Substitutions in a minibinder against NusB

The target was the transcription antitermination protein NusB from Betaproteobacteria.

Target sequence: MSEPTNTLRPSRTGPGARKTTSKSGRSRAREFVLQALYQHLVGGNSAEAIDAFTRDLSGFHKADAAHYSAVLHGCINTAADLDALITPLLDRKLAEISPIEHAAMWIGAFEFQHCADVPWRVVLNECIELAKEFGGTDGHKYVNGVLGGLAPQLRAAEVAADQGR

Starting binder sequence: MDELKELAIRIFGKEVSELSASERLELLDALSDVFSEESREAVKRIREKNAGKSERDNKEIDFEITRFLFKYHRRIIEYLKR

Predicted structure:
């Protein structure tokens, strides 16, 4: 099993124990994107209508609105391209993939391509967690397999650096 | 897979575009009978909010339905497999 083993040194001193913080603004953004993409995939709603609906939901103000907007509209606007990246890695037809797993894979692929400031392992783990929370029983394993296969393709230098270290 | 389409066919034998506003709300009733008391409460609230709406409001009703389907997605998948 591979995992990032970078030793993070907490502040050397300081009597305060680091407290577990609440979910990040980007993690919240991804949940809203996932819900919005689900409504797009299942109901066929436009990005504009879904965005307006989503921004009016309770708790949206805690999300990273810029990240939410970029990923939501990016996924819908480049859906054909994202599906072209994903489809070769599937073991079944795209139409047979659950909308939750499909949306999680869109988020991951888009962030791999366009959100270089987010480390590839963070993108992967966040999308796996989305599938665990909202998807089918084993959907997160499927998301892990597909996005794990895309990472060396879309983040080659970053992935190689992690494996060499 | 379009779960709303599958449900419309399973419950009414119709495409989503063929459902009246009343049938859209009845779709939620059928699902609430399968799932749980919590889901019945959620459906009751949705029906009350959308009471008296017509087909011109179908888009708003579909937003409520698809959000409900998202919240109960795991159970919807299990239901559709049966």
């Amino acid at each position: 099993m591979s995992e990032p083993t970078n030793t993070l040194r907490p502040s050397r001193t300081g009597p305060g124990a680091r407290k577990t913080t609440s979910k990040s603004g980007r993690s919240r953004a991804r949940e809203f994107v996932l819900q919005a993409l689900y409504q797009h995939l299942v109901g066929g709603n436009s990005a504009e209508a879904i965005d307006a609906f989503t921004r009016d939901l309770s708790g949206f103000h805690k999300a990273d609105a810029a990240h939410y907007s970029a990923v939501l509209h990016g996924c819908i606007n480049t859906a054909a391209d994202l599906d072209a990246l994903i489809t070769p890695l599937l073991d079944r037809k795209l139409a047979e993939i659950s909308p939750i797993e499909h949306a999680a894979m869109w988020i991951g692929a888009f962030e791999f391509q366009h959100c270089a400031d987010v480390p590839w392992r963070v993108v992967l783990n966040e999308c796996i967690e989305l599938a665990k929370e909202f998807g089918g029983t084993d959907g997160h394993k499927y998301v892990n397999g597909v996005l794990g296969g895309l990472a060396p393709q879309l983040r080659a230098a970053e992935v190689a650096a992690d494996q060499g270290r | 897979m379009d779960e709303l389409k599958e449900l419309a066919i399973r419950i009414f034998g119709k495409e989503v575009s063929e459902l009246s506003a009343s049938e859209r709300l009845e779709l939620l009733d059928a699902l609430s009978d399968v799932f749980s008391e919590e889901s019945r409460e959620a459906v009751k609230r949705i029906r009350e909010k959308n009471a008296g709406k017509s087909e011109r409001d179908n888009k708003e009703i579909d937003f409520e339905i698809t959000r409900f389907l998202f919240k109960y997605h795991r159970r919807i998948i299990e239901y559709l497999k049966r």

All structures and changes in binding described here came from prediction, and none from measurement.

1. The binder substitution F63L was predicted to strengthen binding. In the binder's fourth helix, F63 had lain against target N45, A49, I50 and F53, with a backbone hydrogen bond to target Q39. Leucine kept all of these except the A49 contact. The smaller hydrophobic side chain may have fitted this pose more easily, although the contacts offered no clear reason for the gain. This mutant became the template for further changes.

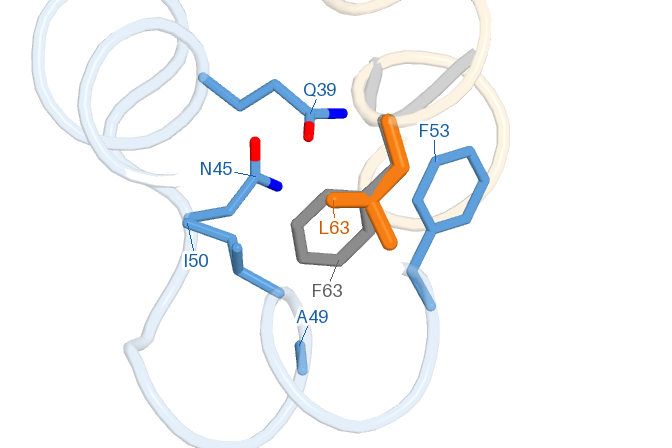
F63L beside target Q39, N45, A49, I50 and F53, with the old side chain in gray, the new one in orange and target residues in blue. In every panel, a dashed line is a polar contact in that particular model; a bond that most other predictions lack is treated as absent in the text.

2. Combining T66L and F70L in the fourth helix brought a large predicted loss, and the template stood. Binder T66 had hydrogen-bonded to target Q39, while F70 had rested against a largely hydrophobic patch including target L34, Y38, I100 and F134. The mutant could not be placed reliably on the target. Losing either the hydroxyl or the broad aromatic ring could have been responsible.

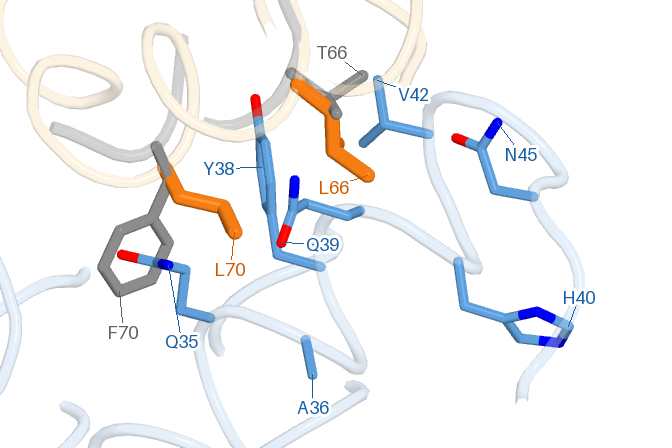
T66L and F70L overlaid on the template's pose, near target Q35, Y38, Q39 and V42.

3. E3G with R67Q was predicted to be damaging and was not kept. Binder E3, in the first helix, had hydrogen-bonded to target Y38 and touched P99, whereas glycine made no lasting contact. The long R67 side chain had reached target Q35, F53 and L57, but glutamine met only F53. Both substitutions shrank the interface, so neither could be blamed alone.

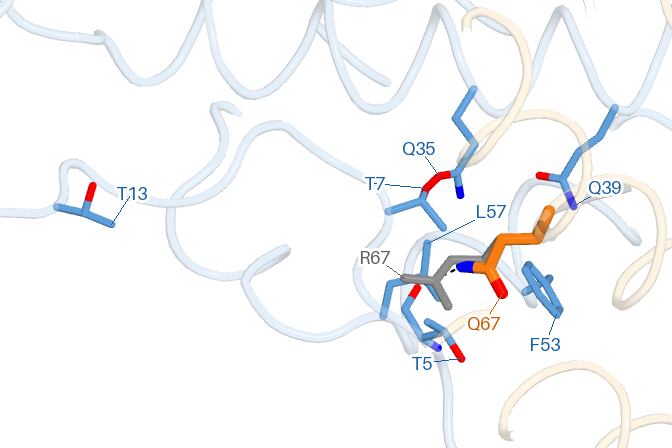
R67Q with target Q35, Q39, F53 and L57.

4. The mutant carrying E3L and E64L was predicted to weaken binding greatly and was discarded. Leucine at binder position 3 could not replace glutamate's hydrogen bond to target Y38, while leucine at 64 still touched target F53. The binder shifted, separating its M1 from target A95 and its H73 from target Y38 and I100. Position 3 was the likelier cause, though it was not changed alone.

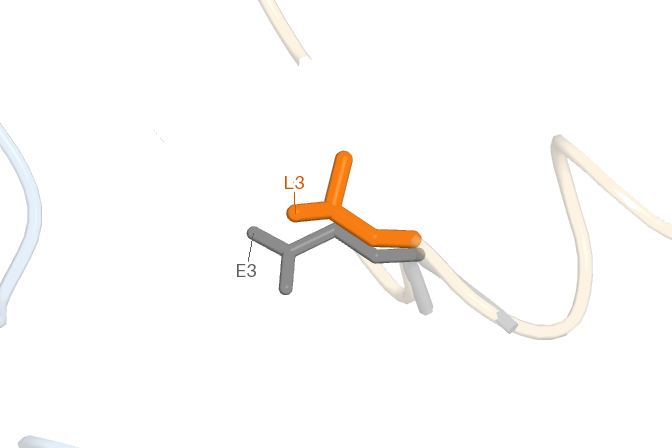
E3L, with the earlier binder overlaid on the mutant's pose and no target residue near enough to draw.

5. L4Q gave a predicted loss, leaving the template unchanged. Binder L4 had only grazed target V42 and G43, and glutamine still grazed V42. So small a difference did not explain the result. Leucine may have helped to hold the first helix in place.

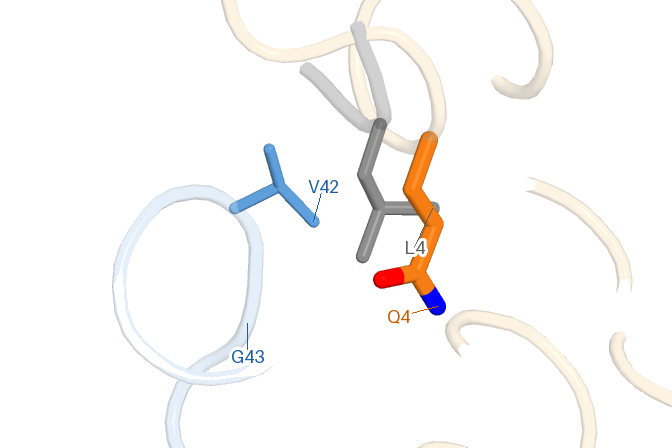
L4Q near target V42 and G43.

6. Together, D2N and E60K were predicted to be advantageous. Binder D2 had scarcely reached target V42, but the neutral asparagine settled against it and hydrogen-bonded to its backbone. Position 60 made no persistent contact with either side chain. Hydrogen bonds also appeared from binder M1 to target I97 and from binder K59 to target G43. The new contacts pointed toward N2, although the added positive charge may have contributed. Both substitutions entered the template.

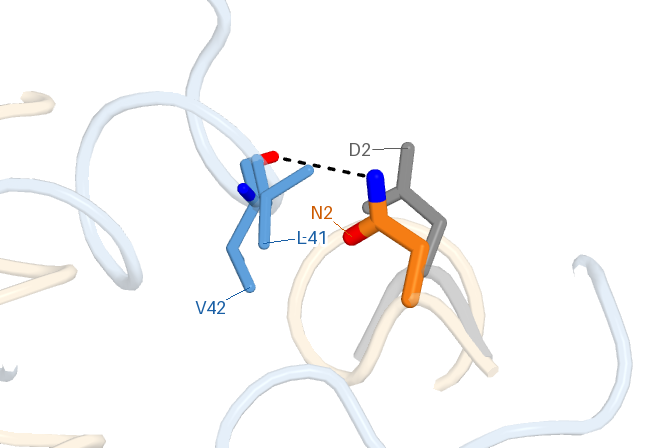
D2N beside target L41 and V42.

7. The reversion L63F was predicted to weaken binding and was dropped. Phenylalanine regained target A49, but binder K59 lost its hydrogen bonds to target G43 and N45, and binder E64 left target F53. In this setting, the larger ring apparently came at its neighbors' expense.

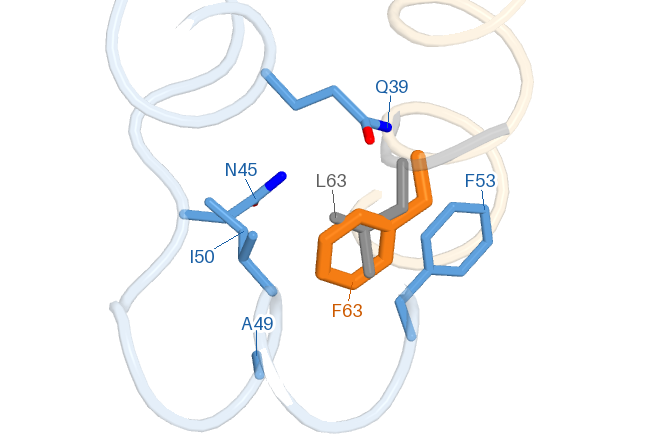
L63F among target Q39, N45, A49, I50 and F53.

8. Pairing L63F with L69F produced a large predicted loss, so the template remained. Binder F69 lay against target Y38, as leucine had, and F63 made a somewhat broader contact. However, the binder moved, and its M1 and N2 lost their hydrogen bonds to target A95, I97 and V42. Since L63F alone had cost less, the added bulk at position 69 probably deepened the loss.

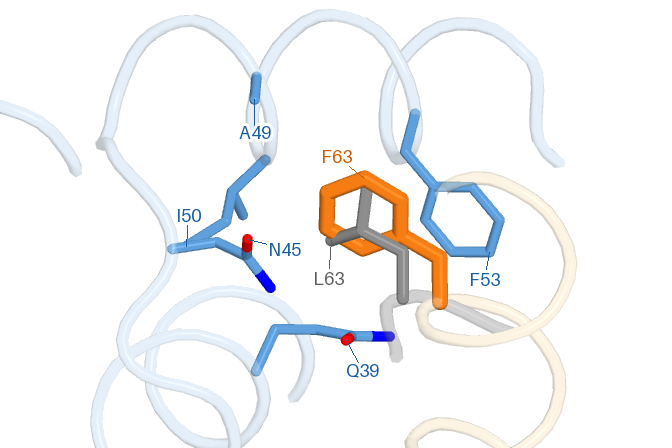
L63F in the double mutant, with target Q39, N45, A49, I50 and F53.

9. M1F with E3M was predicted to be damaging and was set aside. Binder F1 kept the backbone hydrogen bond to target A95 but lost the one to I97. Methionine at position 3 merely brushed target Y38, without glutamate's hydrogen bond. The more hydrophobic N terminus seemed to gain nothing in return for these polar contacts.

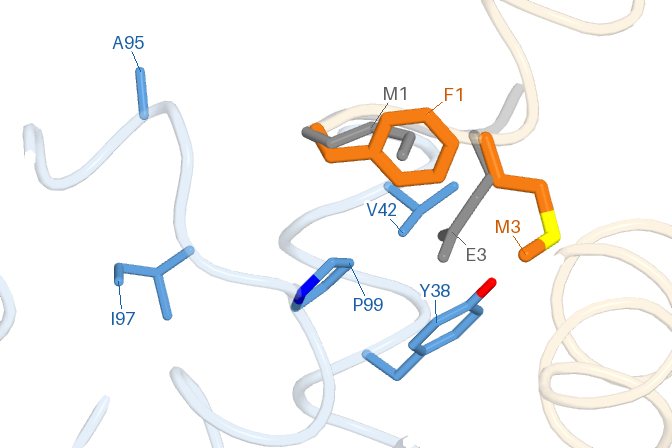
M1F and E3M near target Y38, A95, I97 and P99.

10. A large predicted loss followed from K59E, R67M, F70H and R74Q, none of which was retained. No dependable pose emerged. Binder K59 and R74 had hydrogen-bonded to the target backbone, at G43 and at K132 and G135 respectively, while R67 and F70 had covered hydrophobic target surface. The substitutions stripped positive charge from the fourth helix and put a polar ring in place of F70, but their effects could not be separated.

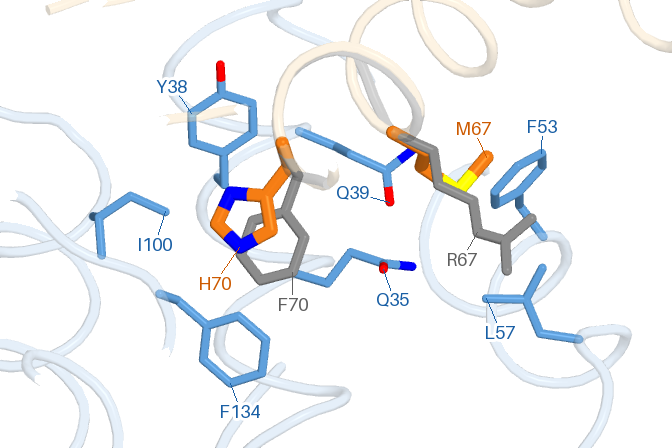
R67M and F70H overlaid on the template's pose, with target Q35, Y38, F53, L57, I100 and F134.

11. The combination of M1Q, E3A, L69V and F70S was predicted to be severely damaging, and the template stayed. Binder positions 1 and 3 lost their hold on the target. In a shifted pose, V69 met target F53 instead of Y38, and S70 touched target Y38 and V42 but no longer L34, I100 or F134. Serine was plausibly too small and polar for that patch, though the other substitutions may have shared the blame.

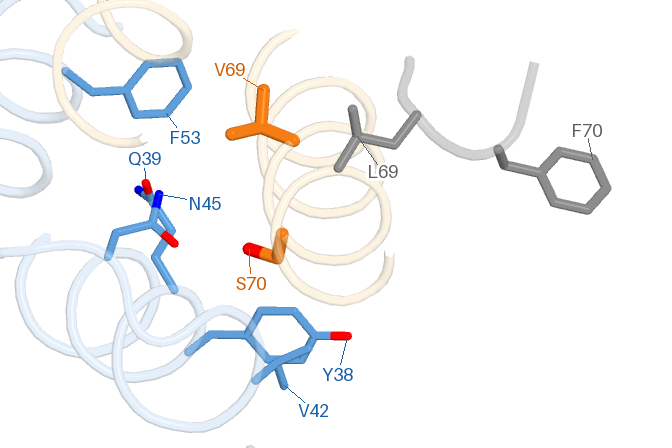
L69V and F70S near target Y38, V42 and F53, with the earlier binder overlaid on the mutant's pose.

12. R74K was predicted to be tolerated, with binding about the same. Arginine had hydrogen-bonded to the backbone of target K132 and G135. Lysine bonded to the backbone of K132 and E133 and touched F134 and G135. Either long, positive side chain seemed to suit the carbonyl oxygens at the end of this target helix. The template kept arginine.

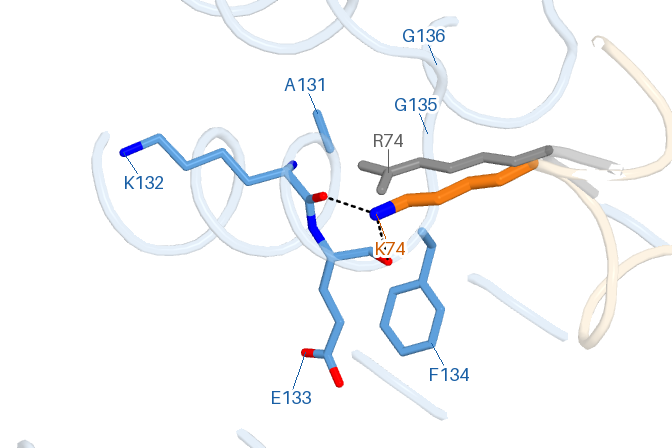
R74K beside target K132, E133, F134 and G135.

13. On its own, L69Q was predicted to weaken binding sharply and was rejected. Glutamine still lay against target Y38, but binder E3 lost both its packing and its hydrogen bond with that tyrosine. Leucine's hydrophobic shape may therefore have organized the contacts around Y38 in a way that a polar side chain could not.

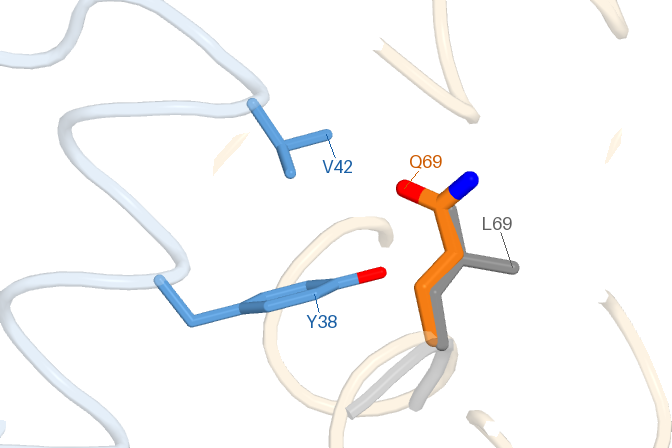
L69Q with target Y38 and V42.

14. K59P with L63F resulted in a predicted loss and did not replace the template. Proline at binder position 59 kept the backbone hydrogen bond to target N45 but could not make lysine's bond to G43. F63 left target N45 and I50 and reached L57, while binder T66 lost target V42. The proline evidently did not rescue phenylalanine in this background.

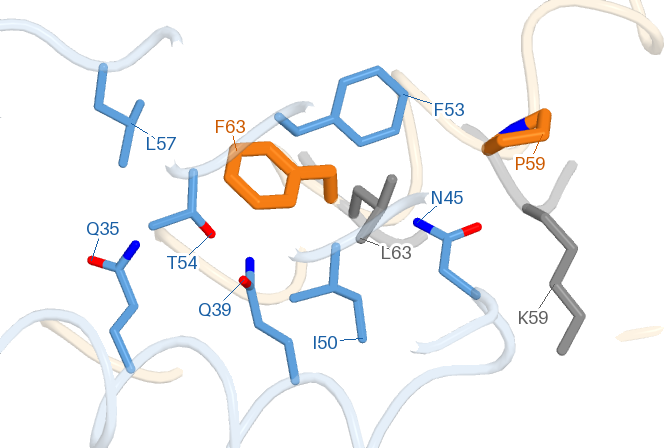
K59P and L63F with target Q39, N45, I50, F53 and L57.

15. Combining R24K and I46L with K59P and L63F was predicted to strengthen binding. K24, in the binder's second helix, only skimmed target V42, G43 and G44, and L46, in the third, made no stable contact. Yet P59 now touched target F53, and F63 spread across Q39, I50, F53, T54 and L57. Binder V16 and S17 engaged target V42, while N2 moved to target E96 and M1 lost its hydrogen bonds. Only R24K and I46L distinguished this mutant from the previous one, so one or both made the difference, perhaps by adjusting how the binder's helices packed. The mutant became the template.

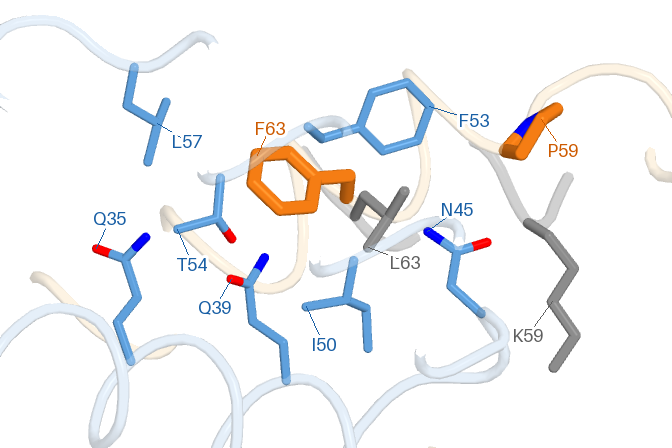
K59P and L63F in the quadruple mutant, with target Q39, I50, F53, T54 and L57.

That last template was the best design overall. It carried D2N, R24K, I46L, K59P and E60K, with position 63 back at phenylalanine. Its modelled interface was confident, and it was predicted to bind far better than the starting binder.

Final binder sequence: MNELKELAIRIFGKEVSELSASEKLELLDALSDVFSEESREAVKRLREKNAGKSERDNPKIDFEITRFLFKYHRRIIEYLKR

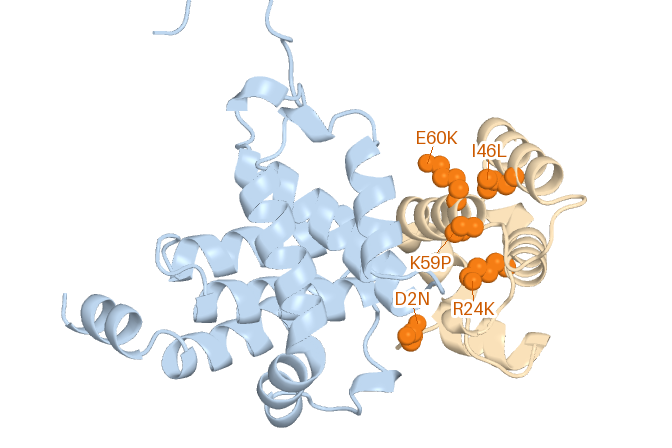
The whole final complex, with the target in pale blue, the binder in pale orange and side chains that differ from the start as orange spheres.

Overall, the predictions favored an interface carried by the binder's fourth helix. They supported leucine at 69 against target Y38, and a long, positive side chain at 74 for the target backbone near K132. Position 63 suited a hydrophobic residue against target I50 and F53, with the choice of leucine or phenylalanine depending on the rest of the binder. The favored designs also kept F70 on target L34, Y38, I100 and F134, T66 hydrogen-bonded to target Q39, and R67 along target Q35 and L57, although these positions were only changed in combinations.

Near the N terminus, the predictions favored N2, E3 and L4, even though E3 was no longer a main contact in the final pose. They argued against a polar or bulkier residue at 69, a smaller or more polar one at 70, and replacing the hydrogen-bonding side chains at 3 and 66 with nonpolar ones.